# Fitting a minibinder to a DUF503 protein

A lone arginine stands out in this binding site, reaching in from a helix while the rest of the surface is built from strands and loops. The target is a DUF503 domain-containing protein from an Armatimonadota bacterium, and the binder is an 80-residue helical miniprotein. Every structure and binding effect here is computed, and none is measured.

Target sequence: MRPLPGRLLSRPVATVGVLELTFRLEGCRSLKAKRQVLRSLIDRLRHRYEVSVAELEHQDAWDLTTIGVAVISANATLVRRMLDDLVDYADGSTDAELIEVHTELFGAGD

Starting binder: MELTEEQRRFVEELLRSTPEEAQRRAEEFFRRHPPSEALRIVLLIGAAEVARQARAGDRERAIETAIKFLEAFDAYRRME

Here is the predicted structure of the unmutated complex.
């Protein structure tokens, strides 16, 4: 394969959006109770948004979880909008208090 | 994108894993392919999702997810 003269050598890639959401889980007193709350939260995010979701940290804590969310899309504007909306949705949860949010975007011109 | 043999073995392992096992396998993969912290998170999430989809019977979707996440991982790691 031969690139055109003067062209940047990097290939176009989709935008990747990442959220780390840390929740305090009010009232959880066992890992079993935590897993029920966490499963419900993750399932709601998956059904409402086209995102991939997993617990990243605090697997051994009853009252704390860090959830990772990833979106890969050709449309950077939609990624930004979806992540913003998702954070607002998560912040409105009654069984899990959102206490920390970290966002990273790849390929969006940052 | 054409997967390397190492990537194919990784995907095959993920397809047989629980989501928790898949995250541990992704950590092992990072020792050979060190990423930035954000890219580490991308592949951890992707690996867990692949395993979940496979255990739910969505093997074809799990493979598509694996390819998507590995393509993003590989593309952005090379740029850094």
């Amino acid at each position: 394969m031969r690139p055109l003269p003067g062209r940047l050598l990097s290939r176009p890639v989709a935008t990747v959006g990442v959220l780390e959401l840390t929740f305090r889980l009010e009232g959880c007193r066992s890992l079993k109770a935590k897993r029920q709350v966490l499963r419900s939260l993750i399932d709601r995010l998956r059904h409402r948004y086209e995102v991939s979701v997993a617990e990243l940290e605090h697997q051994d804590a009853w009252d704390l979880t860090t959830i990772g969310v990833a979106v890969i899309s050709a449309n950077a504007t939609l990624v930004r909008r979806m992540l913003d909306d998702l954070v607002d949705y998560a912040d409105g949860s009654t069984d899990a208090e959102l206490i920390e949010v970290h966002t990273e975007l790849f390929g969006a011109g940052d | 994108m054409e997967l390397t043999e190492e990537q194919r073995r990784f995907v095959e392992e993920l397809l047989r894993s629980t989501p928790e096992e898949a995250q541990r396998r992704a950590e092992e993969f990072f020792r050979r392919h060190p990423p930035s912290e954000a890219l580490r998170i991308v592949l951890l999430i992707g690996a867990a999702e692949v395993a979940r989809q496979a255990r739910a019977g969505d093997r074809e979707r799990a493979i598509e997810t694996a390819i998507k996440f590995l393509e993003a991982f590989d593309a952005y790691r090379r740029m850094e």

That arginine is the target's R46. Beside it lies a sheet whose face includes V16, V18, A70, I72 and F106, and the binder lays its third and fourth helices across it. Each variant is compared with the reference, meaning the best design so far.

## The sheet around target F106

Introducing A38F and A48G into the binder's third helix sharply decreases its predicted affinity. Binder A38 rests against target E104 and F106, and the phenylalanine reaches further, to V16 and V18. But the binder shifts, and its I41 loses target V18. A48G also removes a light touch on target A54. The ring may be too bulky, or glycine may loosen the helix, and this pair cannot tell us which.

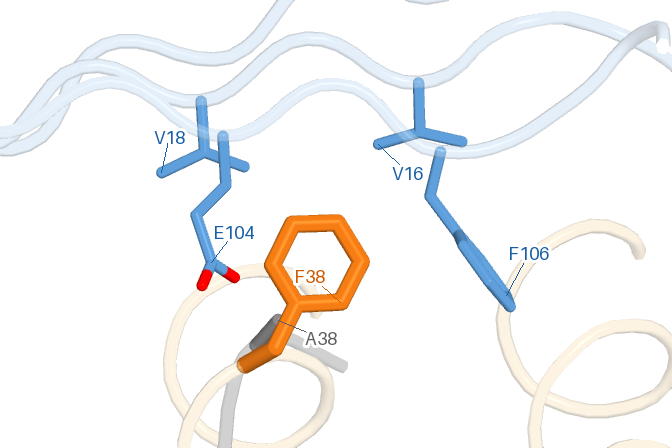
A38F beside target V16, V18, E104 and F106, with the old side chain gray, the new one orange and target residues blue. Here and below, any dashes link polar atoms that lie close in one sampled model; the text counts only contacts that most of the models share.

Introduce A38S and Y76F, and what you get is an improvement in predicted binding. The small serine stays against target F106 and adds a hydrogen bond to E104. On the fourth helix, losing the tyrosine hydroxyl costs a hydrogen bond to the backbone of target A14, but the ring keeps V16, F106 and G107 and picks up V13. Elsewhere, binder E49 gains a hydrogen bond to the backbone of target V53, and binder E37 no longer sits near the like-charged target E20. Neither swap can claim the credit alone, and both enter the reference.

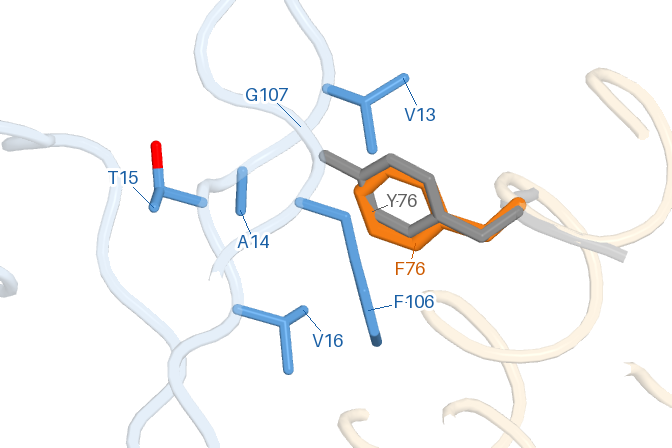
Y76F among target V13, A14, V16, F106 and G107.

For the V42P variant, the modelled strength of binding stays about the same. This third-helix valine lies against target V16 and F106, whereas proline meets V16 and V18. Binder L39 gains target V16, while hydrogen bonds from binder Q23 and S38 disappear, so gains and losses may cancel. The reference keeps valine.

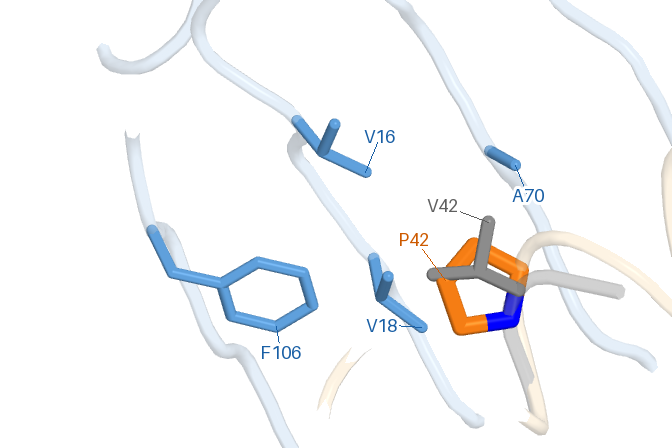
V42P near target V16, V18, A70 and F106.

## Charged residues in and around the site

R52E is a large loss for predicted binding. Binder R52, on the third helix, leans against target R46 despite their shared charge, and glutamate turns that pairing into a salt bridge. Meanwhile, binder V42 loses target V16, and binder E49 loses its backbone hydrogen bond. The new bridge may pull the helix out of its best position, but the contacts do not settle the cause.

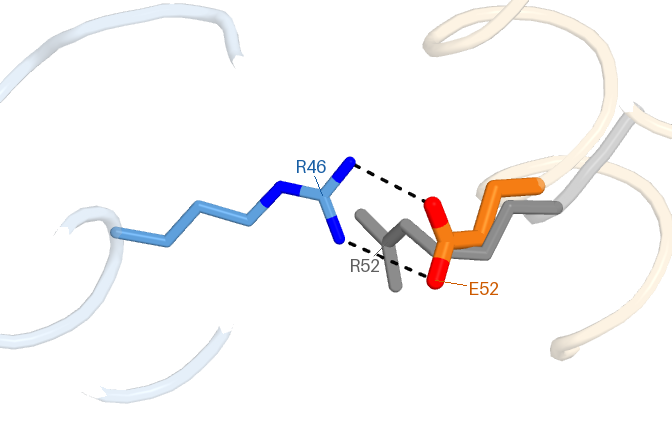
R52E next to target R46.

If E13R is introduced into the binder, binding to the target is expected to improve. Neither side chain at this first-helix position makes lasting contact with the target, so the interface offers no direct explanation. An effect on overall charge or on the binder's fold is possible. R13 joins the reference.

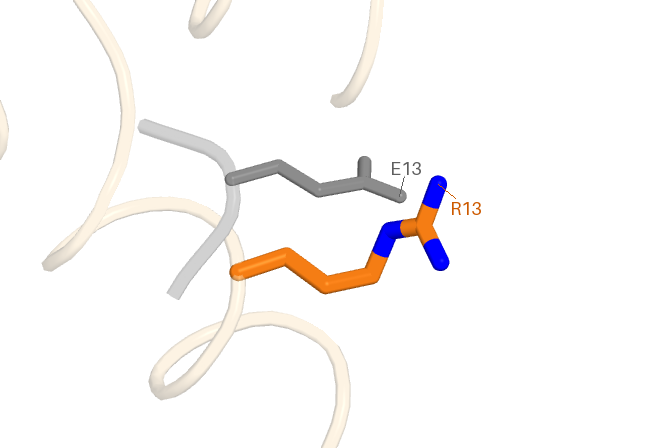
E13R, with no target residue close enough to draw.

The I41K/I67E variant is predicted to bind the target worse. Binder I41, on the third helix, lies against target E20 and L56. Lysine keeps both and forms a salt bridge with E20. Position 67, on the fourth helix, has no regular partner on the target before or after. Both swaps trade a hydrophobic side chain for a charge, and either could be responsible.

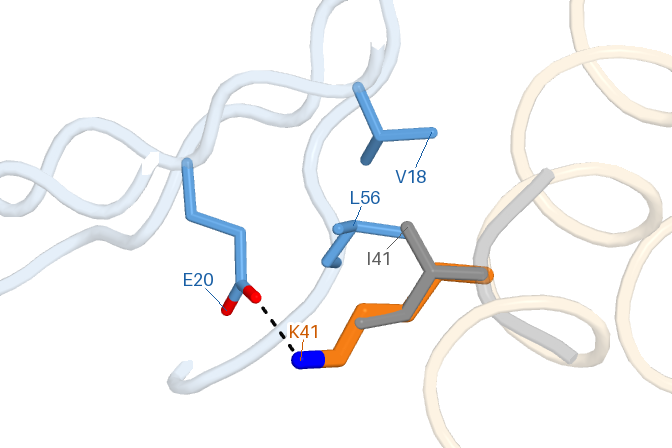
I41K near target V18, E20 and L56.

## The loop around target V13

Introducing E71I and A75L into the fourth helix greatly decreases computed affinity. Neither original residue holds a contact with the target. I71 makes none either, L75 only grazes target V13, and binder A72 settles against target I72. The added hydrophobic bulk finds little to cover, though these small changes do not explain so large a drop.

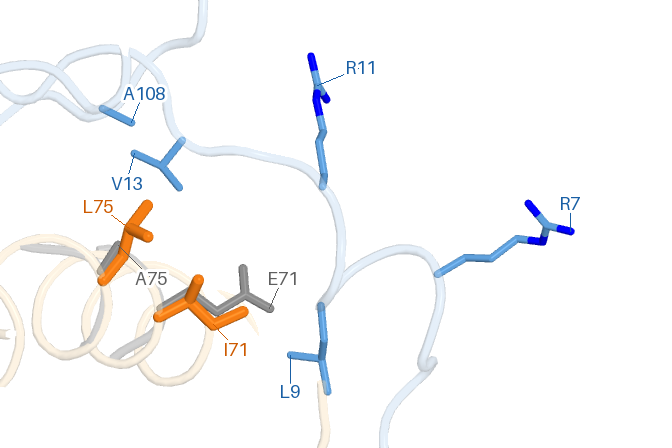
E71I and A75L near target R7, L9, R11, V13 and A108.

Introduce R52Y and F76E, and the result is a decline in predicted binding. Tyrosine still leans on target R46, now without the like charge. Glutamate at 76, however, gives up the ring's whole patch of target V13, V16, F106 and G107. A new salt bridge appears between binder R61 and target E50. Losing that hydrophobic patch is a plausible cause, though the swaps are not separated.

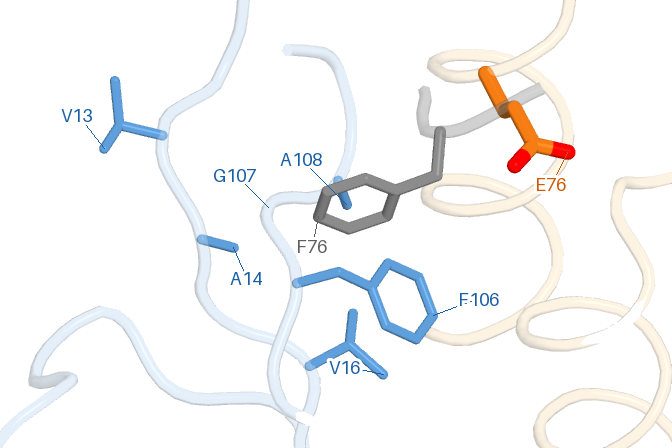
F76E beside target V13, V16, F106 and G107.

## The middle of the sheet

For the I45K/A72V variant, predicted binding shrinks drastically, and the model can no longer place the binder reliably. Binder I45 normally sits at the heart of the interface, against target S52, V53, G68, V69 and A70. Lysine would bury a charge there with no acid among those residues to balance it. That is a likely culprit, although valine could also crowd the spot where binder A72 brushes target V16 and I72.

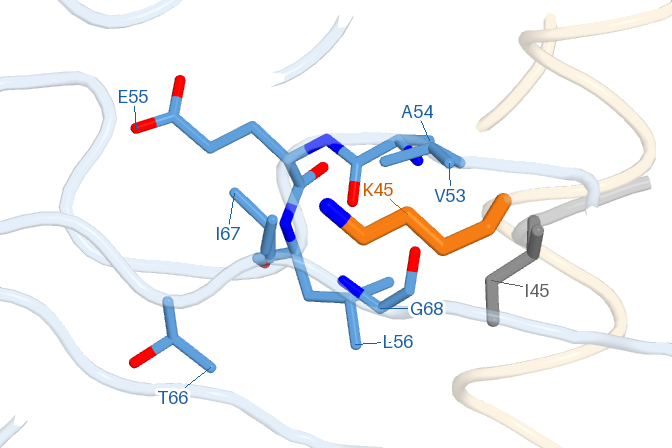
I45K laid onto the earlier design's pose, near target V53, A54, L56 and G68.

I41K on its own is a loss for predicted binding. The salt bridge to target E20 forms again, but this time the lysine loses target L56, and binder E49 loses its backbone hydrogen bond. The swap therefore does harm without I67E. Both lysine variants suggest that a branched hydrophobic side chain is worth more here than an ion pair, which must compete with water.

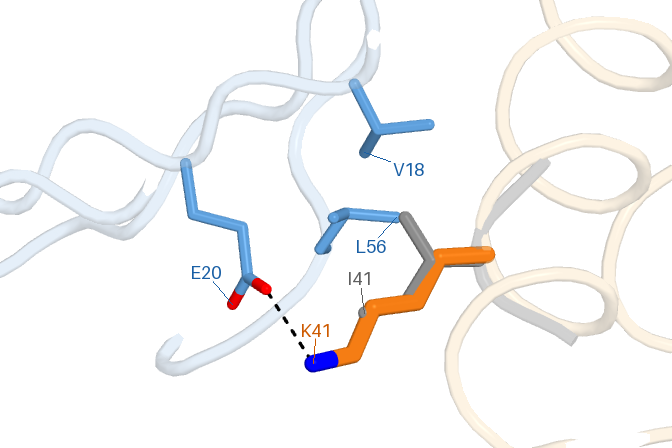
I41K on its own, beside target V18, E20 and L56.

If V42A and F69L are introduced, binding is expected to weaken greatly, and no dependable bound arrangement emerges. In the reference, binder V42 lightly touches target V16, V18 and F106, while F69, on the fourth helix, covers target S52, A70 and I72. Both replacements are smaller, so together they may leave the hydrophobic center underfilled.

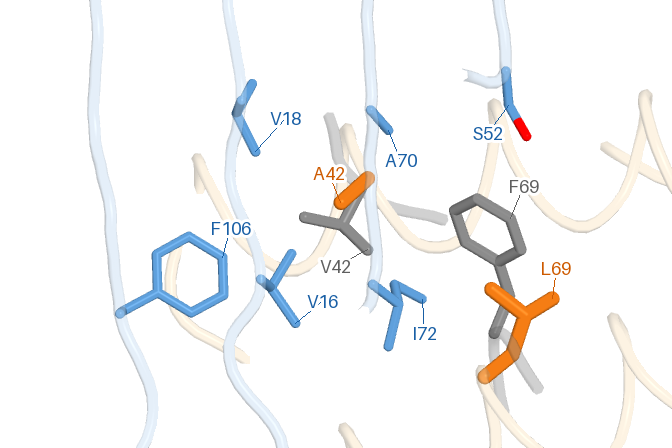
V42A and F69L over target V16, V18, S52, A70, I72 and F106.

The I45F/F76Y variant binds the target far worse, by prediction, and its position on the target becomes uncertain. Tyrosine at 76 is already accommodated in the starting design, which points suspicion at position 45. Isoleucine fits closely over small target residues such as G68 and A70, where a rigid ring may hold the helix away from the sheet.

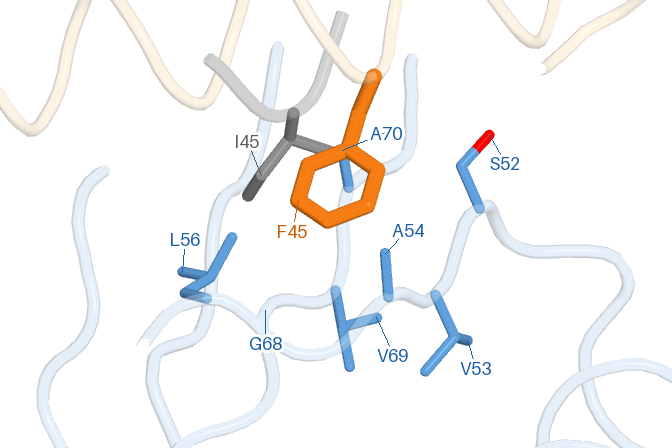
I45F over target S52, V53, G68, V69 and A70.

## Flanking residues near target R46 and F106

Introducing R52I into the binder steeply decreases its predicted affinity. Isoleucine still touches target R46 and removes the like-charge pairing, but binder E49 loses its hydrogen bond to the backbone of target V53. Neither reversing nor removing the charge at 52 has helped. Arginine may help position nearby E49, though that is only an inference.

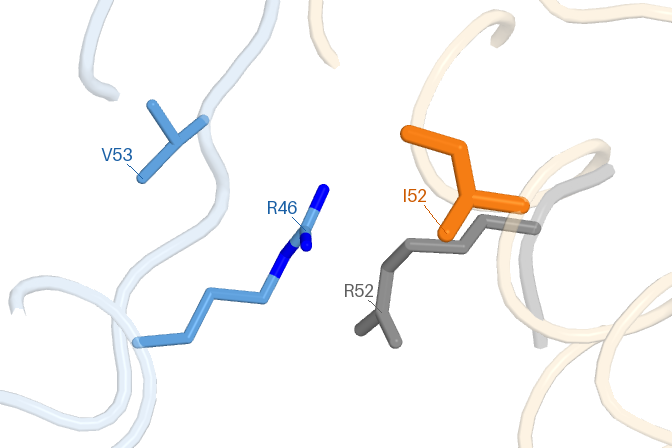
R52I beside target R46 and V53.

Introduce M1Y and F76Y, and there is essentially no shift in predicted binding. The binder's first residue stays clear of the target in either form. Y76 keeps the ring's contacts and adds hydrogen bonds to the backbone of target A14 and F106, suggesting that the ring matters more than the hydroxyl. Binder E49 loses its backbone hydrogen bond here too, so that loss alone need not be costly. The reference stays as it is.

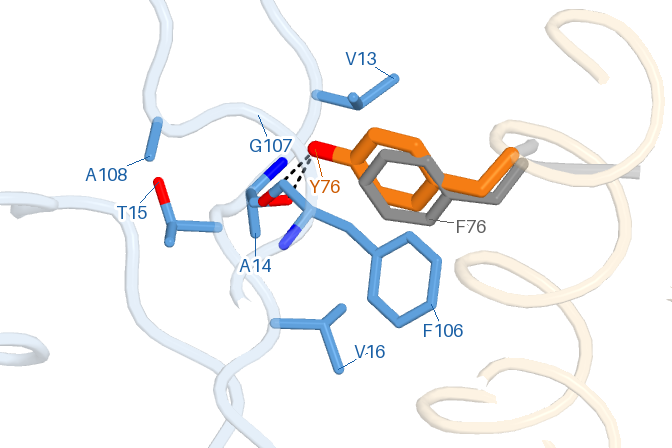
F76Y among target V13, A14, V16, F106 and G107.

For the E49K variant, predicted binding falls steeply, leaving no trustworthy placement of the binder. This third-helix glutamate forms a salt bridge with target R46, rests against S52 and hydrogen bonds to the backbone of V53. Lysine would put another positive charge beside target R46 and binder R52, probably replacing attraction with repulsion.

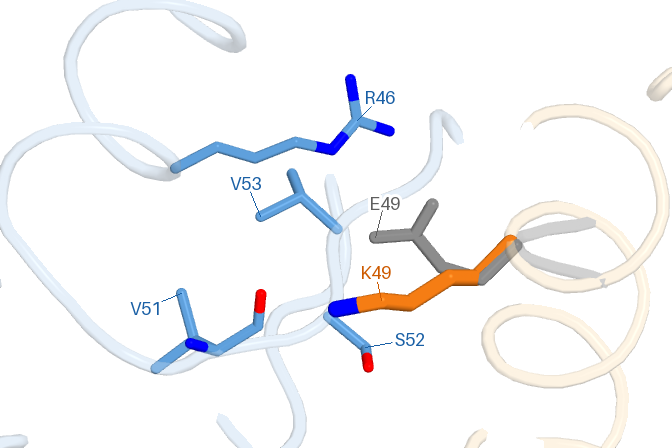
E49K laid onto the earlier design's pose, near target R46, V51, S52 and V53.

## The outer rim

P35A with A75V is a gain for predicted binding. Position 35, in a binder loop, stays off the target, while V75 just brushes target V13. Leucine made a similar touch in the much poorer E71I/A75L variant, so this contact alone does not explain the gain. Both swaps are carried into the reference.

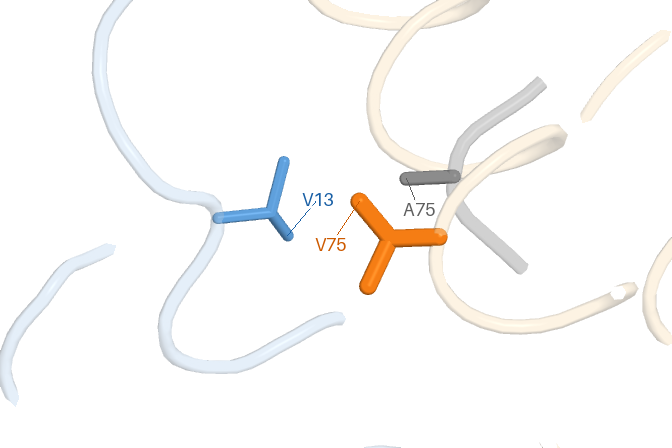
A75V beside target V13.

If E12R and E60D are introduced, binding is expected to stay about the same. The first-helix swap removes a faint contact with target L4, and position 60, on the fourth helix, stays away from the target either way. Little changes at the interface, and neither swap is kept.

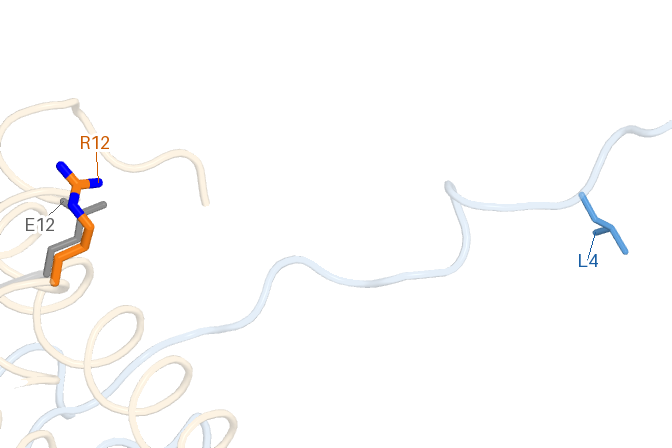
E12R near target L4.

## What the target wants

The best design carries E13R, P35A, A38S, A75V and Y76F. It is predicted to bind far better than the starting design, with a confidently modelled interface.

Final binder: MELTEEQRRFVERLLRSTPEEAQRRAEEFFRRHPASESLRIVLLIGAAEVARQARAGDRERAIETAIKFLEAFDVFRRME

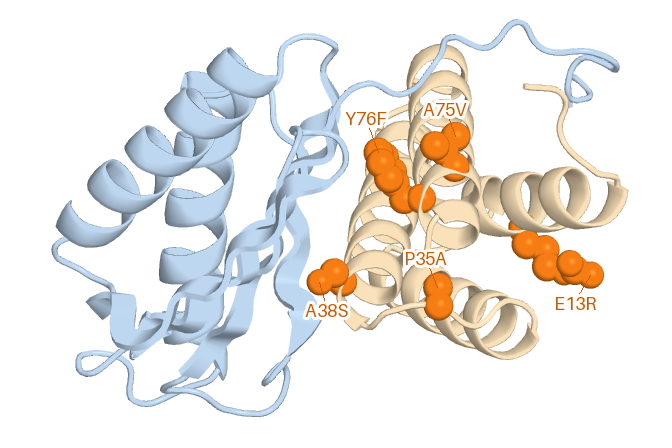
The whole final complex, with the target pale blue, the binder pale orange and side chains that differ from the start shown as orange spheres.

The predictions favor a closely fitted hydrophobic center: binder I45 over target G68 and A70, binder F69 over target A70 and I72, and binder I41 beside target L56. At one end, they favor an aromatic ring at binder position 76 against target V13, V16 and F106, along with a small residue at 38, where serine can hydrogen bond to target E104. At the other, target R46 is best met by glutamate at binder position 49, with arginine retained at 52.

They disfavor lysine at binder position 41 or 49, and glutamate or isoleucine at 52. On the less certain evidence of paired swaps, they also disfavor charge or extra bulk at 45, a charge at 76, and shrinking 42 and 69 together. A new salt bridge is no guarantee of progress, since those made at binder positions 41 and 52 both come with weaker predicted binding.